# Mutating a minibinder against a bacterial peptidyl-prolyl isomerase

The starting design was a 76-residue helical minibinder, set against a bacterial peptidyl-prolyl cis-trans isomerase with the loop between its first two helices reaching into an aromatic pocket.

Target sequence: MKKIILTIAVAVLGTSSFGAEATKKETVAKTKPTKVEAPKVVTETEIVEVLKGNGPEAVIGKMVTVHYTGKLTNGTKFDSSLDRNSPFTFQLGTGQVIPGWEKGVAGMKVGGKRKLTIPSKDGYGERGAPPVIPPNSTLVFDVELLDVK

Starting design: MEKILKELYKEYGYGPNSIPYYYLLKEVQKEPKTKEEIKKVYEKIKKDFGIEMPFEEFEKFYEEFKKEVKRIEKKQ

A model of the two together, with the target as the first chain:
């Protein structure tokens, strides 16, 4: 099984790339977390914690392993690691996954489950991901965190 | 091209990968041969999708992706 080859695009050298430093800049943004209200910026990824896990936390830089199911808003399933019986592993914070996943998986704990609703700007934008994800698609993912290393 | 995409989707899924196979396959089919040509592919993909991956890691991924495309083509 060669599945690992496509997922080993680990940016080991760039793992501390400024994506992580940008996160640090956002921590400086704690100077502003006051504005809060509508937590939903209309165009931002929505995260619903379905089940809190008890195990290790998914933090930037760690290798995380998940099962997921992705659907379009019309209910069409376009992918599921469960259907392949093959968990998906990636390094958090390295740009290997769409922005909505970077936002939505960070902070999960092993054993936990989240539902992510990802607007197209945090997904595949105007281009989509042919043939299965049309342009400007909102994506819905159910994600279960299985392991953190 | 559509056939190869269906096989890639079937074996690896679309996942949440930041670089959709469709666009990467289009670049593979142009058959860039030199490192400079592959670097131009990298710069285009980086600009189009905002990836932060260093070129050296992209190059490794691109070469593995090409191997998978060829393997799938041989099944036909």
């Amino acid at each position: 099984m060669k599945k690992i080859i496509l997922t080993i695009a680990v940016a080991v050298l760039g793992t501390s790339s400024f994506g992580a430093e940008a996160t640090k800049k956002e921590t400086v943004a704690k100077t502003k977390p006051t504005k809060v209200e509508a937590p939903k910026v209309v165009t931002e990824t929505e995260i619903v914690e379905v089940l809190k896990g008890n195990g290790p936390e998914a933090v930037i830089g760690k290798m995380v392993t998940v099962h997921y199911t992705g659907k379009l808003t019309n209910g069409t399933k376009f992918d599921s690691s469960l259907d392949r019986n093959s968990p998906f592993t990636f390094q958090l914070g390295t740009g290997q996954v769409i922005p909505g996943w970077e936002k939505g998986v960070a902070g999960m704990k092993v054993g936990g489950k989240r539902k992510l609703t990802i607007p197209s700007k945090d997904g595949y934008g105007e281009r989509g991901a042919p043939p299965v994800i049309p342009p400007n698609s909102t994506l819905v993912f159910d994600v279960e965190l299985l392991d953190v290393k | 091209m559509e056939k190869i995409l269906k096989e890639l989707y079937k074996e690896y899924g679309y996942g949440p990968n930041s670089i959709p196979y469709y666009y990467l396959l289009k670049e593979v089919q142009k058959e860039p041969k030199t490192k400079e040509e592959i670097k131009k592919v990298y710069e285009k993909i980086k600009k189009d999708f905002g990836i932060e991956m260093p070129f050296e890691e992209f190059e490794k991924f691109y070469e593995e992706f090409k191997k998978e495309v060829k393997r799938i083509e041989k099944k036909q």

The binder's Pro16 sat in this pocket, while Tyr14, Pro20, Tyr22 and Tyr23 lay along the target's loop from Arg127 to Val132. Every structure and binding effect described here was computed, and none was measured. Each step mutated the working design, the best one up to that point.

## 1. Positions 12 and 16

The binder received glutamine in place of Tyr12, which had touched the target's Lys2, Lys3 and Leu6, and phenylalanine in place of Pro16. The proline had packed against the target's Tyr68, Phe88, Val97, Ile98 and Trp101, with a backbone hydrogen bond to Ile98.

The target was predicted to be bound worse than by the working design. No reliable pose emerged. Phenylalanine may have suited the loop less than proline, whose ring restrains the backbone, although the glutamine could have contributed.

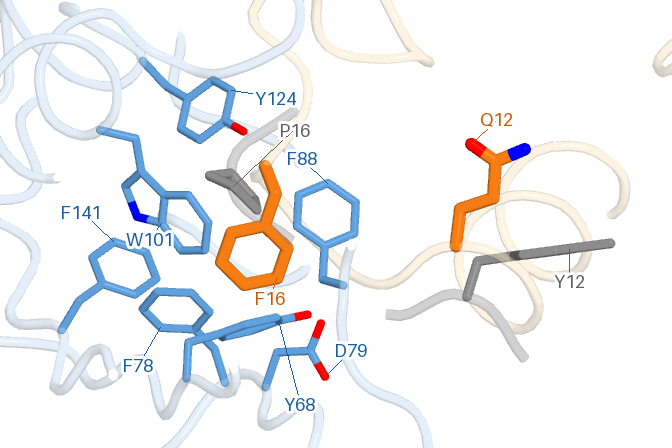
Phenylalanine at 16 and glutamine at 12, with the target's Tyr68, Phe88 and Trp101; in close-ups, old side chains are gray, new ones orange and target residues blue. The close-ups each come from a single predicted structure, whose polar contacts are dashed; some don't hold up in repeat predictions, and the text doesn't count them.

## 2. Positions 12 and 14

Methionine in place of Tyr12, again at the target's N-terminus, came with lysine in place of Tyr14. The latter tyrosine had lain along target residues Ala129 to Val132 and made hydrogen bonds to Asp79 and the Pro130 backbone.

The predicted grip was looser than before. The variant could not be placed with confidence, perhaps because lysine brought a charge to a largely nonpolar patch.

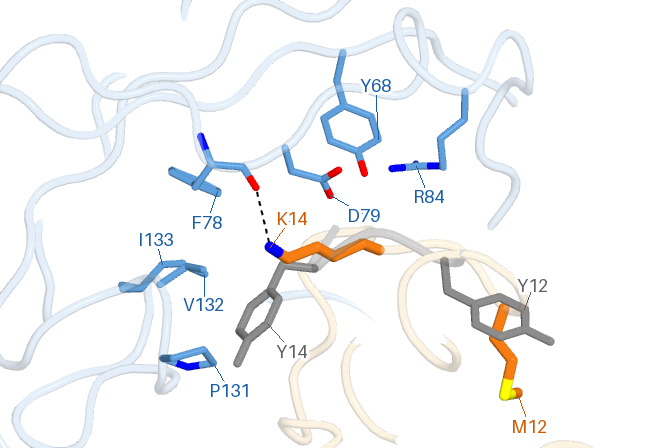
Lysine at 14 and methionine at 12, with the target's Phe78, Asp79 and Val132.

## 3. Positions 9 and 57

This step put arginine in place of Tyr9, a hydrogen-bond partner of the target's Phe78 backbone, and phenylalanine in place of Glu57, which had touched the target's Ala11.

The modelled interface was worse than that of the working design. Its geometry was uncertain, so contacts could not show which mutation mattered.

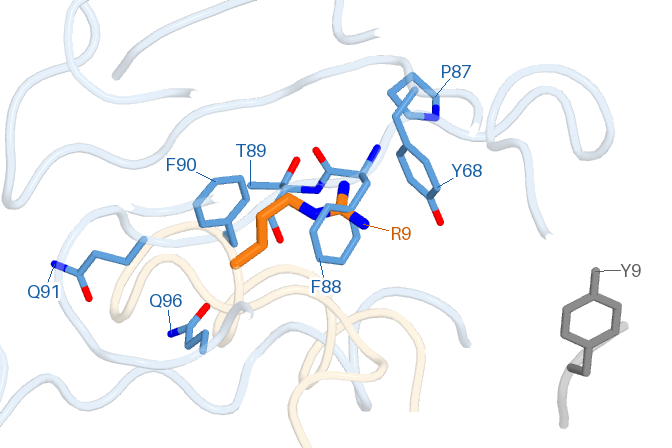
Arginine at 9, overlaid on the earlier pose, with the target's Tyr68, Phe88 and Gln96.

## 4. Positions 52 and 57

The binder took valine in place of Glu52, which had no lasting target contact, and aspartate in place of Glu57, beside the target's Ala11.

Predicted binding was about as good as before, and the working design stood. Neither new residue held a contact, and the binder's Pro16 stopped packing on the target's Ile98. The Ala11 contact appeared dispensable.

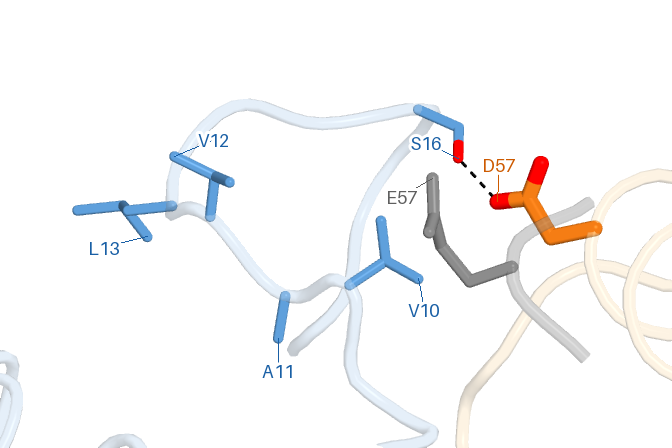
Aspartate at 57, with the target's Val10, Ala11 and Val12.

## 5. Positions 11 and 57

Tryptophan in place of Glu11, which had grazed the target's Arg84, accompanied tyrosine in place of Glu57, the neighbor of the target's Ala11.

The computed grip was essentially no tighter or looser, and neither mutation was kept. The tryptophan still only grazed Arg84, the tyrosine reached the target's Thr94, and the binder's Tyr23 lost its hydrogen bond to the target's Gly128. Aromatic bulk at the rim seemed to add little.

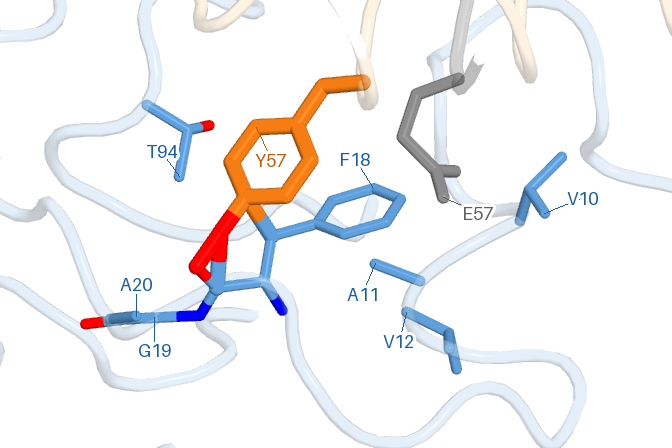
Tyrosine at 57, with the target's Ala11 and Thr94.

## 6. Positions 14 and 23

The mutations were methionine in place of Tyr14, along the target's Ala129 to Val132, and tryptophan in place of Tyr23. Tyr23 had packed on the target's Arg127 and Pro130 and bonded to the backbone of Arg127 and Gly128.

The interface was predicted to improve, and this variant became the working design. Met14 kept the backbone bond to the target's Asp79 and packed among Phe78, Asp79, Tyr124, Ala129, Val132 and Ile133. Trp23 preserved the old contacts except the Arg127 hydrogen bond. Elsewhere, the binder's Tyr9 gained a bond to the target's Pro130 backbone, and Pro16 lost its Ile98 packing. Flexible, nonpolar methionine plausibly filled its recess better than a rigid ring, though its share of the gain was not isolated.

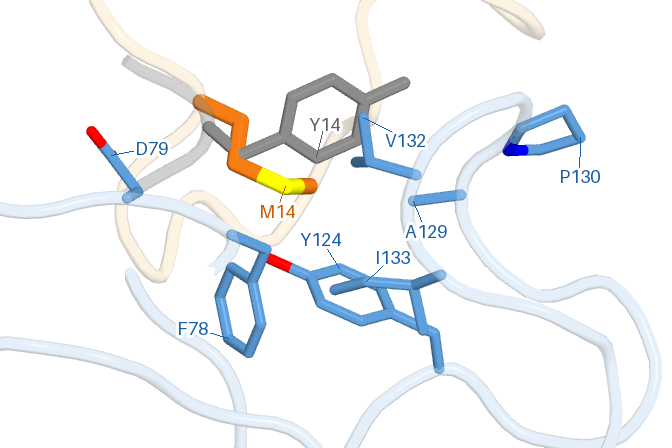
Methionine at 14, with the target's Phe78, Tyr124, Val132 and Ile133.

## 7. Positions 10 and 13

Leucine in place of Lys10 was paired with isoleucine in place of Gly13. Both old residues had brushed the target's Arg84, and the glycine also Asp79.

The target was expected to be bound less well than by the working design. No convincing arrangement was found. Glycine permits turns that branched isoleucine resists, so the entrance to the binding loop may have been strained.

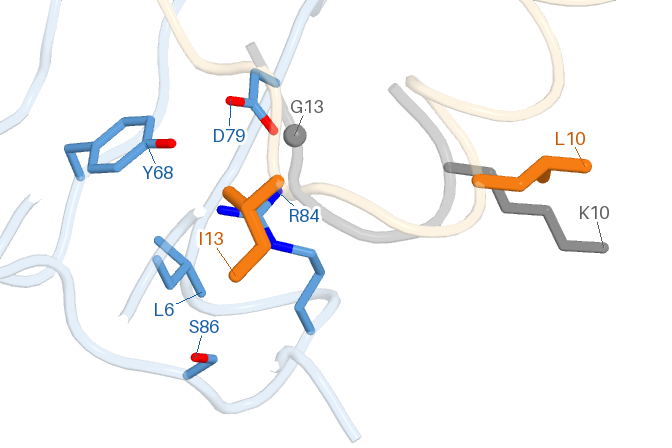
Isoleucine at 13 and leucine at 10, overlaid on the earlier pose, with the target's Asp79 and Arg84.

## 8. Positions 9 and 16

Isoleucine was introduced in place of both Tyr9 and Pro16. The tyrosine had bonded to the target's Pro130 backbone and packed on Val132, while the proline had occupied the aromatic pocket.

The modelled grip loosened, and the binder's position became uncertain. Both residues remained hydrophobic, which suggested that ring shape or the tyrosine's hydroxyl also mattered.

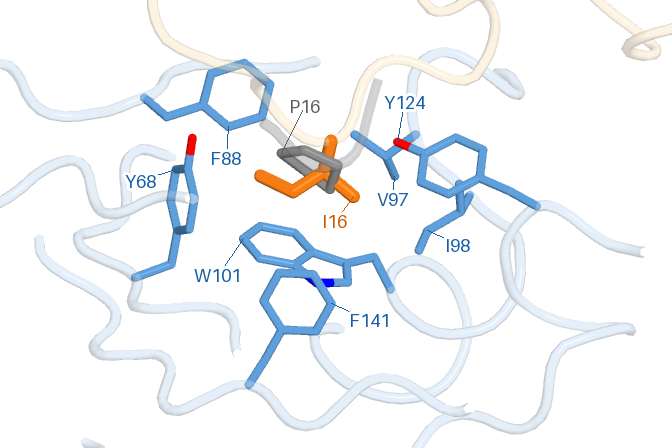
Isoleucine at 16, with the target's Tyr68, Phe88 and Trp101.

## 9. Positions 18 and 49

The binder received alanine in place of Ser18, whose hydroxyl had bonded to the backbone of the target's Gly95 and Gln96, and isoleucine in place of Phe49, which had packed on the target's Arg127.

The computed interface was better than that of the working design, and both mutations were carried forward. Ala18 retained a backbone bond to the target's Gln96 and packing on Val97, while Ile49 scarcely reached Arg127. The binder's Glu57 gained a hydrogen bond to Gln96, and its Asp48 lost a salt bridge to Arg127. These changes, mostly losses, did not explain the gain.

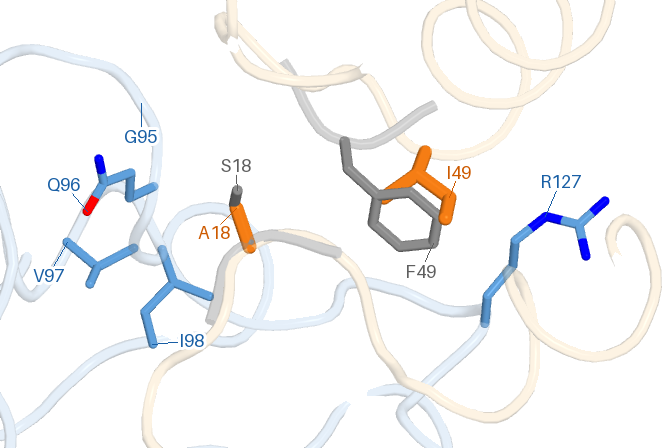
Alanine at 18 and isoleucine at 49, with the target's Gln96, Val97 and Arg127.

## 10. Positions 15 and 21

Arginine in place of Gly15 came with aspartate in place of Tyr21. The glycine's backbone had bonded to the target's Tyr68, Asp79 and Tyr124, and the tyrosine had touched the target's Ile5.

The target was predicted to be bound far better, making this the working design. Arg15 kept only the Tyr124 bond but packed on the target's Phe88, while Asp21 made no persistent contact. The binder's Met14 packed on the target's Ala129, and Pro16 lost touch with Val97. Arginine's long chain and flat charged tip suit aromatic faces, a possible source of the gain, though the aspartate may also have helped.

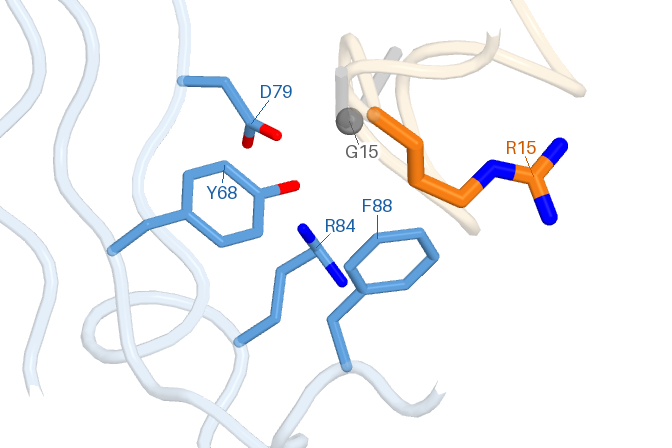
Arginine at 15, with the target's Tyr68, Asp79, Arg84 and Phe88.

## 11. Positions 14 and 53

This step put arginine in place of Met14, in the recess around the target's Phe78 and Ile133, and lysine in place of Met53, which had skimmed the target's Thr94 to Gln96.

The predicted grip was far looser, with no dependable pose. As with lysine in step 2, the likely difficulty at position 14 was burying a charge, even with the target's Asp79 nearby.

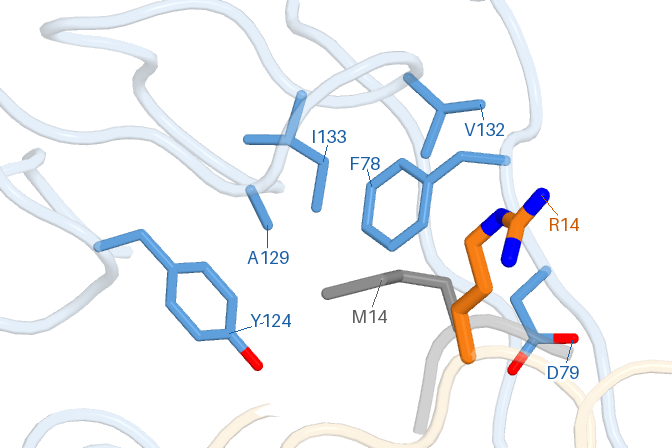
Arginine at 14, with the target's Phe78, Asp79 and Ile133.

## 12. Positions 18 and 57

The binder took serine in place of Ala18, which had contacted the target's Gln96 and Val97, and lysine in place of Glu57, then hydrogen-bonded to Gln96.

The modelled interface improved, and the variant became the working design. Ser18 recovered its bonds to the target's Gly95 and Gln96 backbone, whereas Lys57 only brushed Gln91 and Thr94. The hydroxyl was a plausible contributor, and step 9 may have gained despite losing it, but neither step isolated its effect.

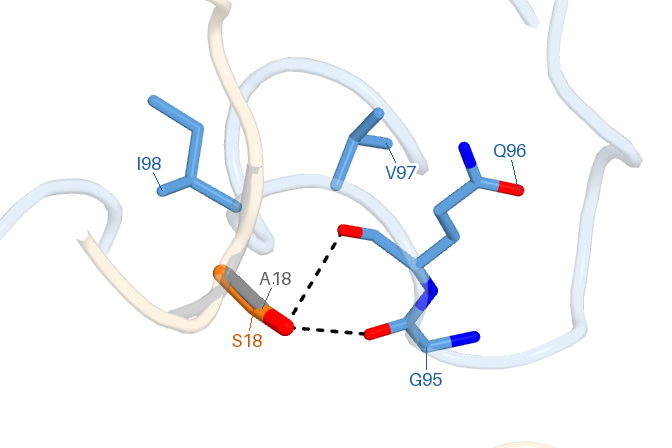
Serine at 18, with the target's Gly95, Gln96 and Val97.

## 13. Positions 16 and 17

Isoleucine in place of Pro16, the pocket residue, accompanied leucine in place of Asn17, whose backbone had bonded to the target's Tyr124.

Binding was predicted to be far worse than with the working design. Ile16 packed on the target's Tyr68, Ile98, Trp101 and Phe141, and Leu17 kept its backbone bond. However, the binder's Arg15 lost its bond to the target's Tyr124, and Met14 its Ala129 packing. Reaching new pocket residues apparently came at the expense of the surrounding loop.

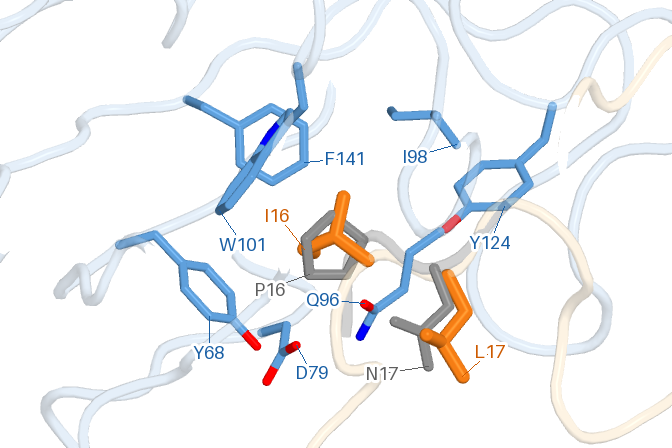
Isoleucine at 16 and leucine at 17, with the target's Trp101, Tyr124 and Phe141.

## 14. Positions 14 and 16

The mutations were tyrosine in place of Met14, in the recess beside the target's Phe78, and isoleucine in place of Pro16, against the target's Tyr68, Phe88 and Trp101.

The computed grip was much looser. Tyr14 bonded to the backbone of the target's Ala129, Pro130 and Val132 but did not pack on Tyr124, and Ile16 touched more of the pocket than proline had. The binder's Arg15 again lost its Tyr124 bond, suggesting that isoleucine disturbed the loop in both steps.

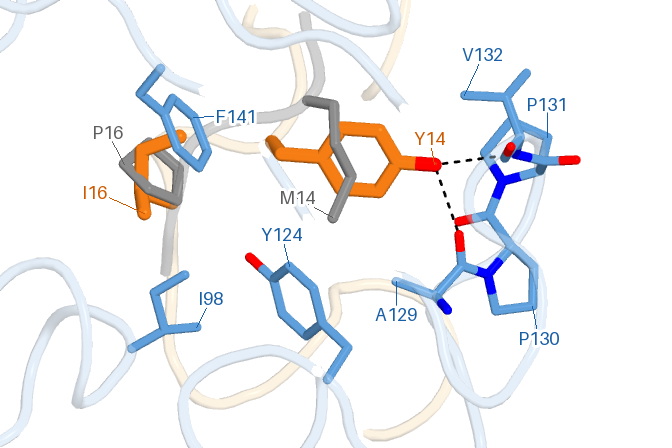
Tyrosine at 14 and isoleucine at 16, with the target's Ile98, Pro130 and Phe141.

## 15. Positions 9 and 38

Arginine in place of Tyr9 was paired with leucine in place of Ile38, which had no regular target contact. The tyrosine had bonded to the target's Phe78 backbone and packed on Val132.

The predicted interface was far worse. Arg9 reproduced both contacts and Leu38 made none, but the binder's Met14 lost the target's Ala129, and Trp23 lost Gly128 and Pro130. Either mutation may have shifted the binder away from that target loop.

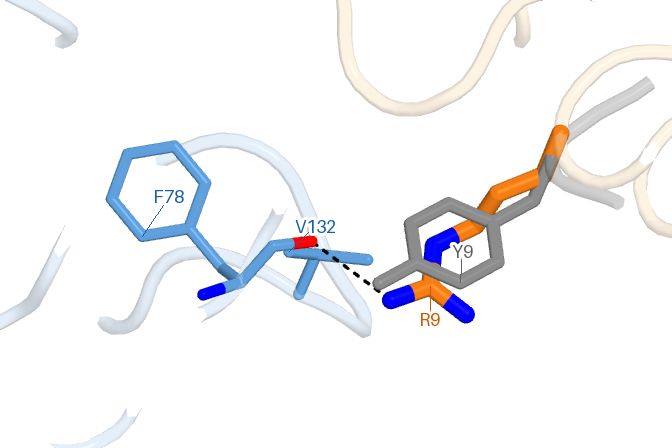
Arginine at 9, with the target's Phe78 and Val132.

## 16. Positions 49 and 73

The binder received tyrosine in place of Ile49, which had just reached the target's Arg127, and leucine in place of Glu73, which lacked a stable target contact.

The target was expected to be bound worse than by the working design. Tyr49 packed on and hydrogen-bonded to Arg127, the binder's Asp48 also packed there, and Leu73 gained no partner. The contacts did not account for the decline, although, as in step 9, closer engagement of Arg127 went with the poorer prediction.

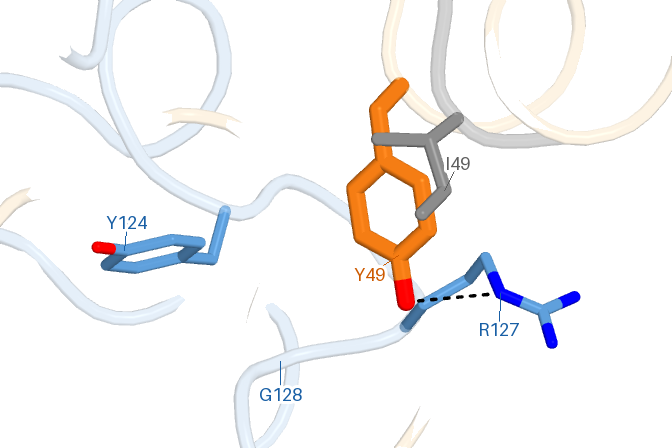
Tyrosine at 49, with the target's Tyr124, Arg127 and Gly128.

## 17. Positions 5 and 20

Methionine in place of Leu5, which had grazed the target's Pro130 and Pro131, came with alanine in place of Pro20, which had rested on the target's Tyr124 and Ala129.

The modelled grip was far looser, and no trustworthy pose remained. Alanine offers less surface and less backbone restraint than proline, making it the likelier cause.

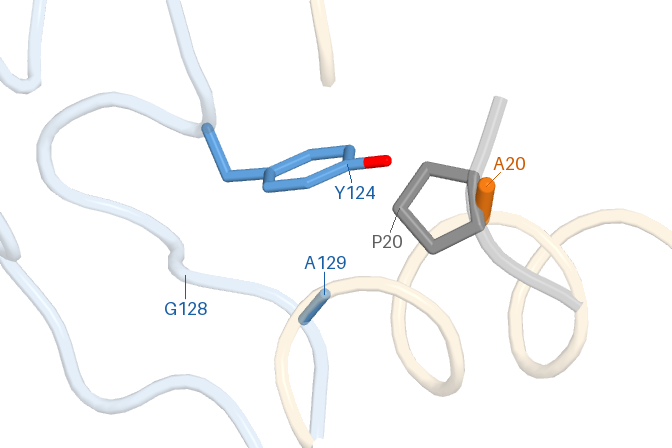
Alanine at 20, overlaid on the earlier pose, with the target's Tyr124, Gly128 and Ala129.

## 18. Positions 9 and 22

This step put lysine in place of Tyr9, beside the target's Phe78 and Val132, and phenylalanine in place of Tyr22, which had packed on the target's Pro130.

The computed interface was worse than that of the working design. Phe22 kept its packing, while Lys9 touched Val132 without bonding to Phe78. The binder's Met14 lost the target's Ala129 and Ile133, and Trp23 its Gly128 bond. Together with step 15, this suggested that the ring of Tyr9 helped position neighboring binder residues.

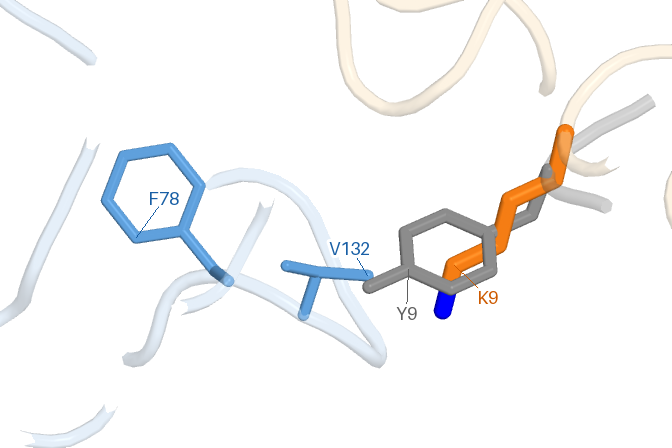
Lysine at 9, with the target's Phe78 and Val132.

## 19. Positions 16 and 52

Glutamate in place of Pro16, in the aromatic pocket, accompanied asparagine in place of Glu52, which had no consistent target contact.

Predicted binding was far worse, and the complex could not be modelled with confidence. The glutamate probably both loosened the loop and placed a charge among hydrophobic side chains.

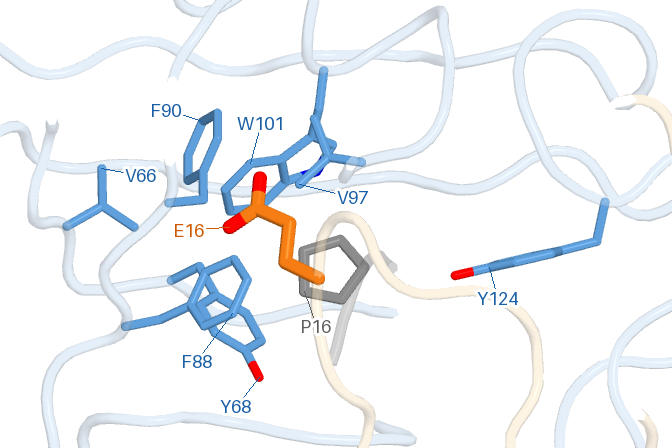
Glutamate at 16, overlaid on the earlier pose, with the target's Tyr68, Phe88 and Trp101.

## The final design and the target's preferences

The working design from step 12 was the best overall, with a confidently modelled interface and far better predicted binding than the start. It carried Met14, Arg15, Asp21, Trp23, Ile49 and Lys57, with Ser18 restored.

Final design: MEKILKELYKEYGMRPNSIPDYWLLKEVQKEPKTKEEIKKVYEKIKKDIGIEMPFEKFEKFYEEFKKEVKRIEKKQ

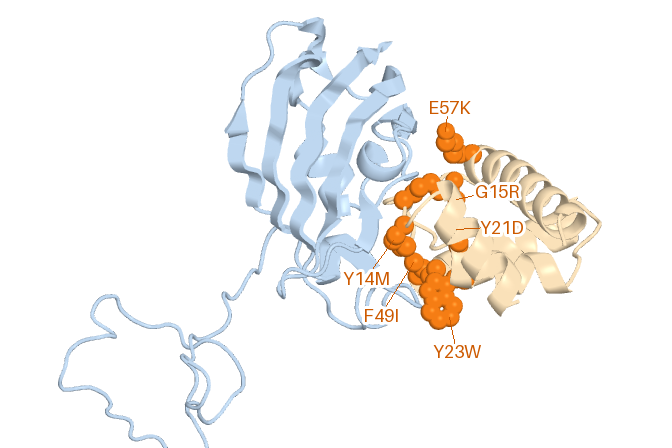
The final complex, with the target pale blue, the binder pale orange and side chains differing from the start as orange spheres.

Although mutations always came in pairs, the predictions consistently favored an interface carried by binder positions 14 to 20. They favored proline at 16 in the pocket of the target's Tyr68, Phe88 and Trp101, flanked by flexible, nonpolar methionine at 14 and arginine at 15 against Phe88. Backbone bonds to the target's Asp79, Gln96, Ile98 and Tyr124 secured this loop, helped by a small residue, tentatively serine, at 18. Around it, the favored design had tyrosine at 9, proline at 20 and aromatic rings at 22 and 23 on the target's Pro130.

The predictions argued against charge at binder position 14 and against replacing Pro16 or Tyr9, and, on thinner evidence, against losing Gly13 or Pro20. They gave no reward for extra contacts with the target's Arg127, or for a fuller pocket when the loop's neighboring contacts were lost.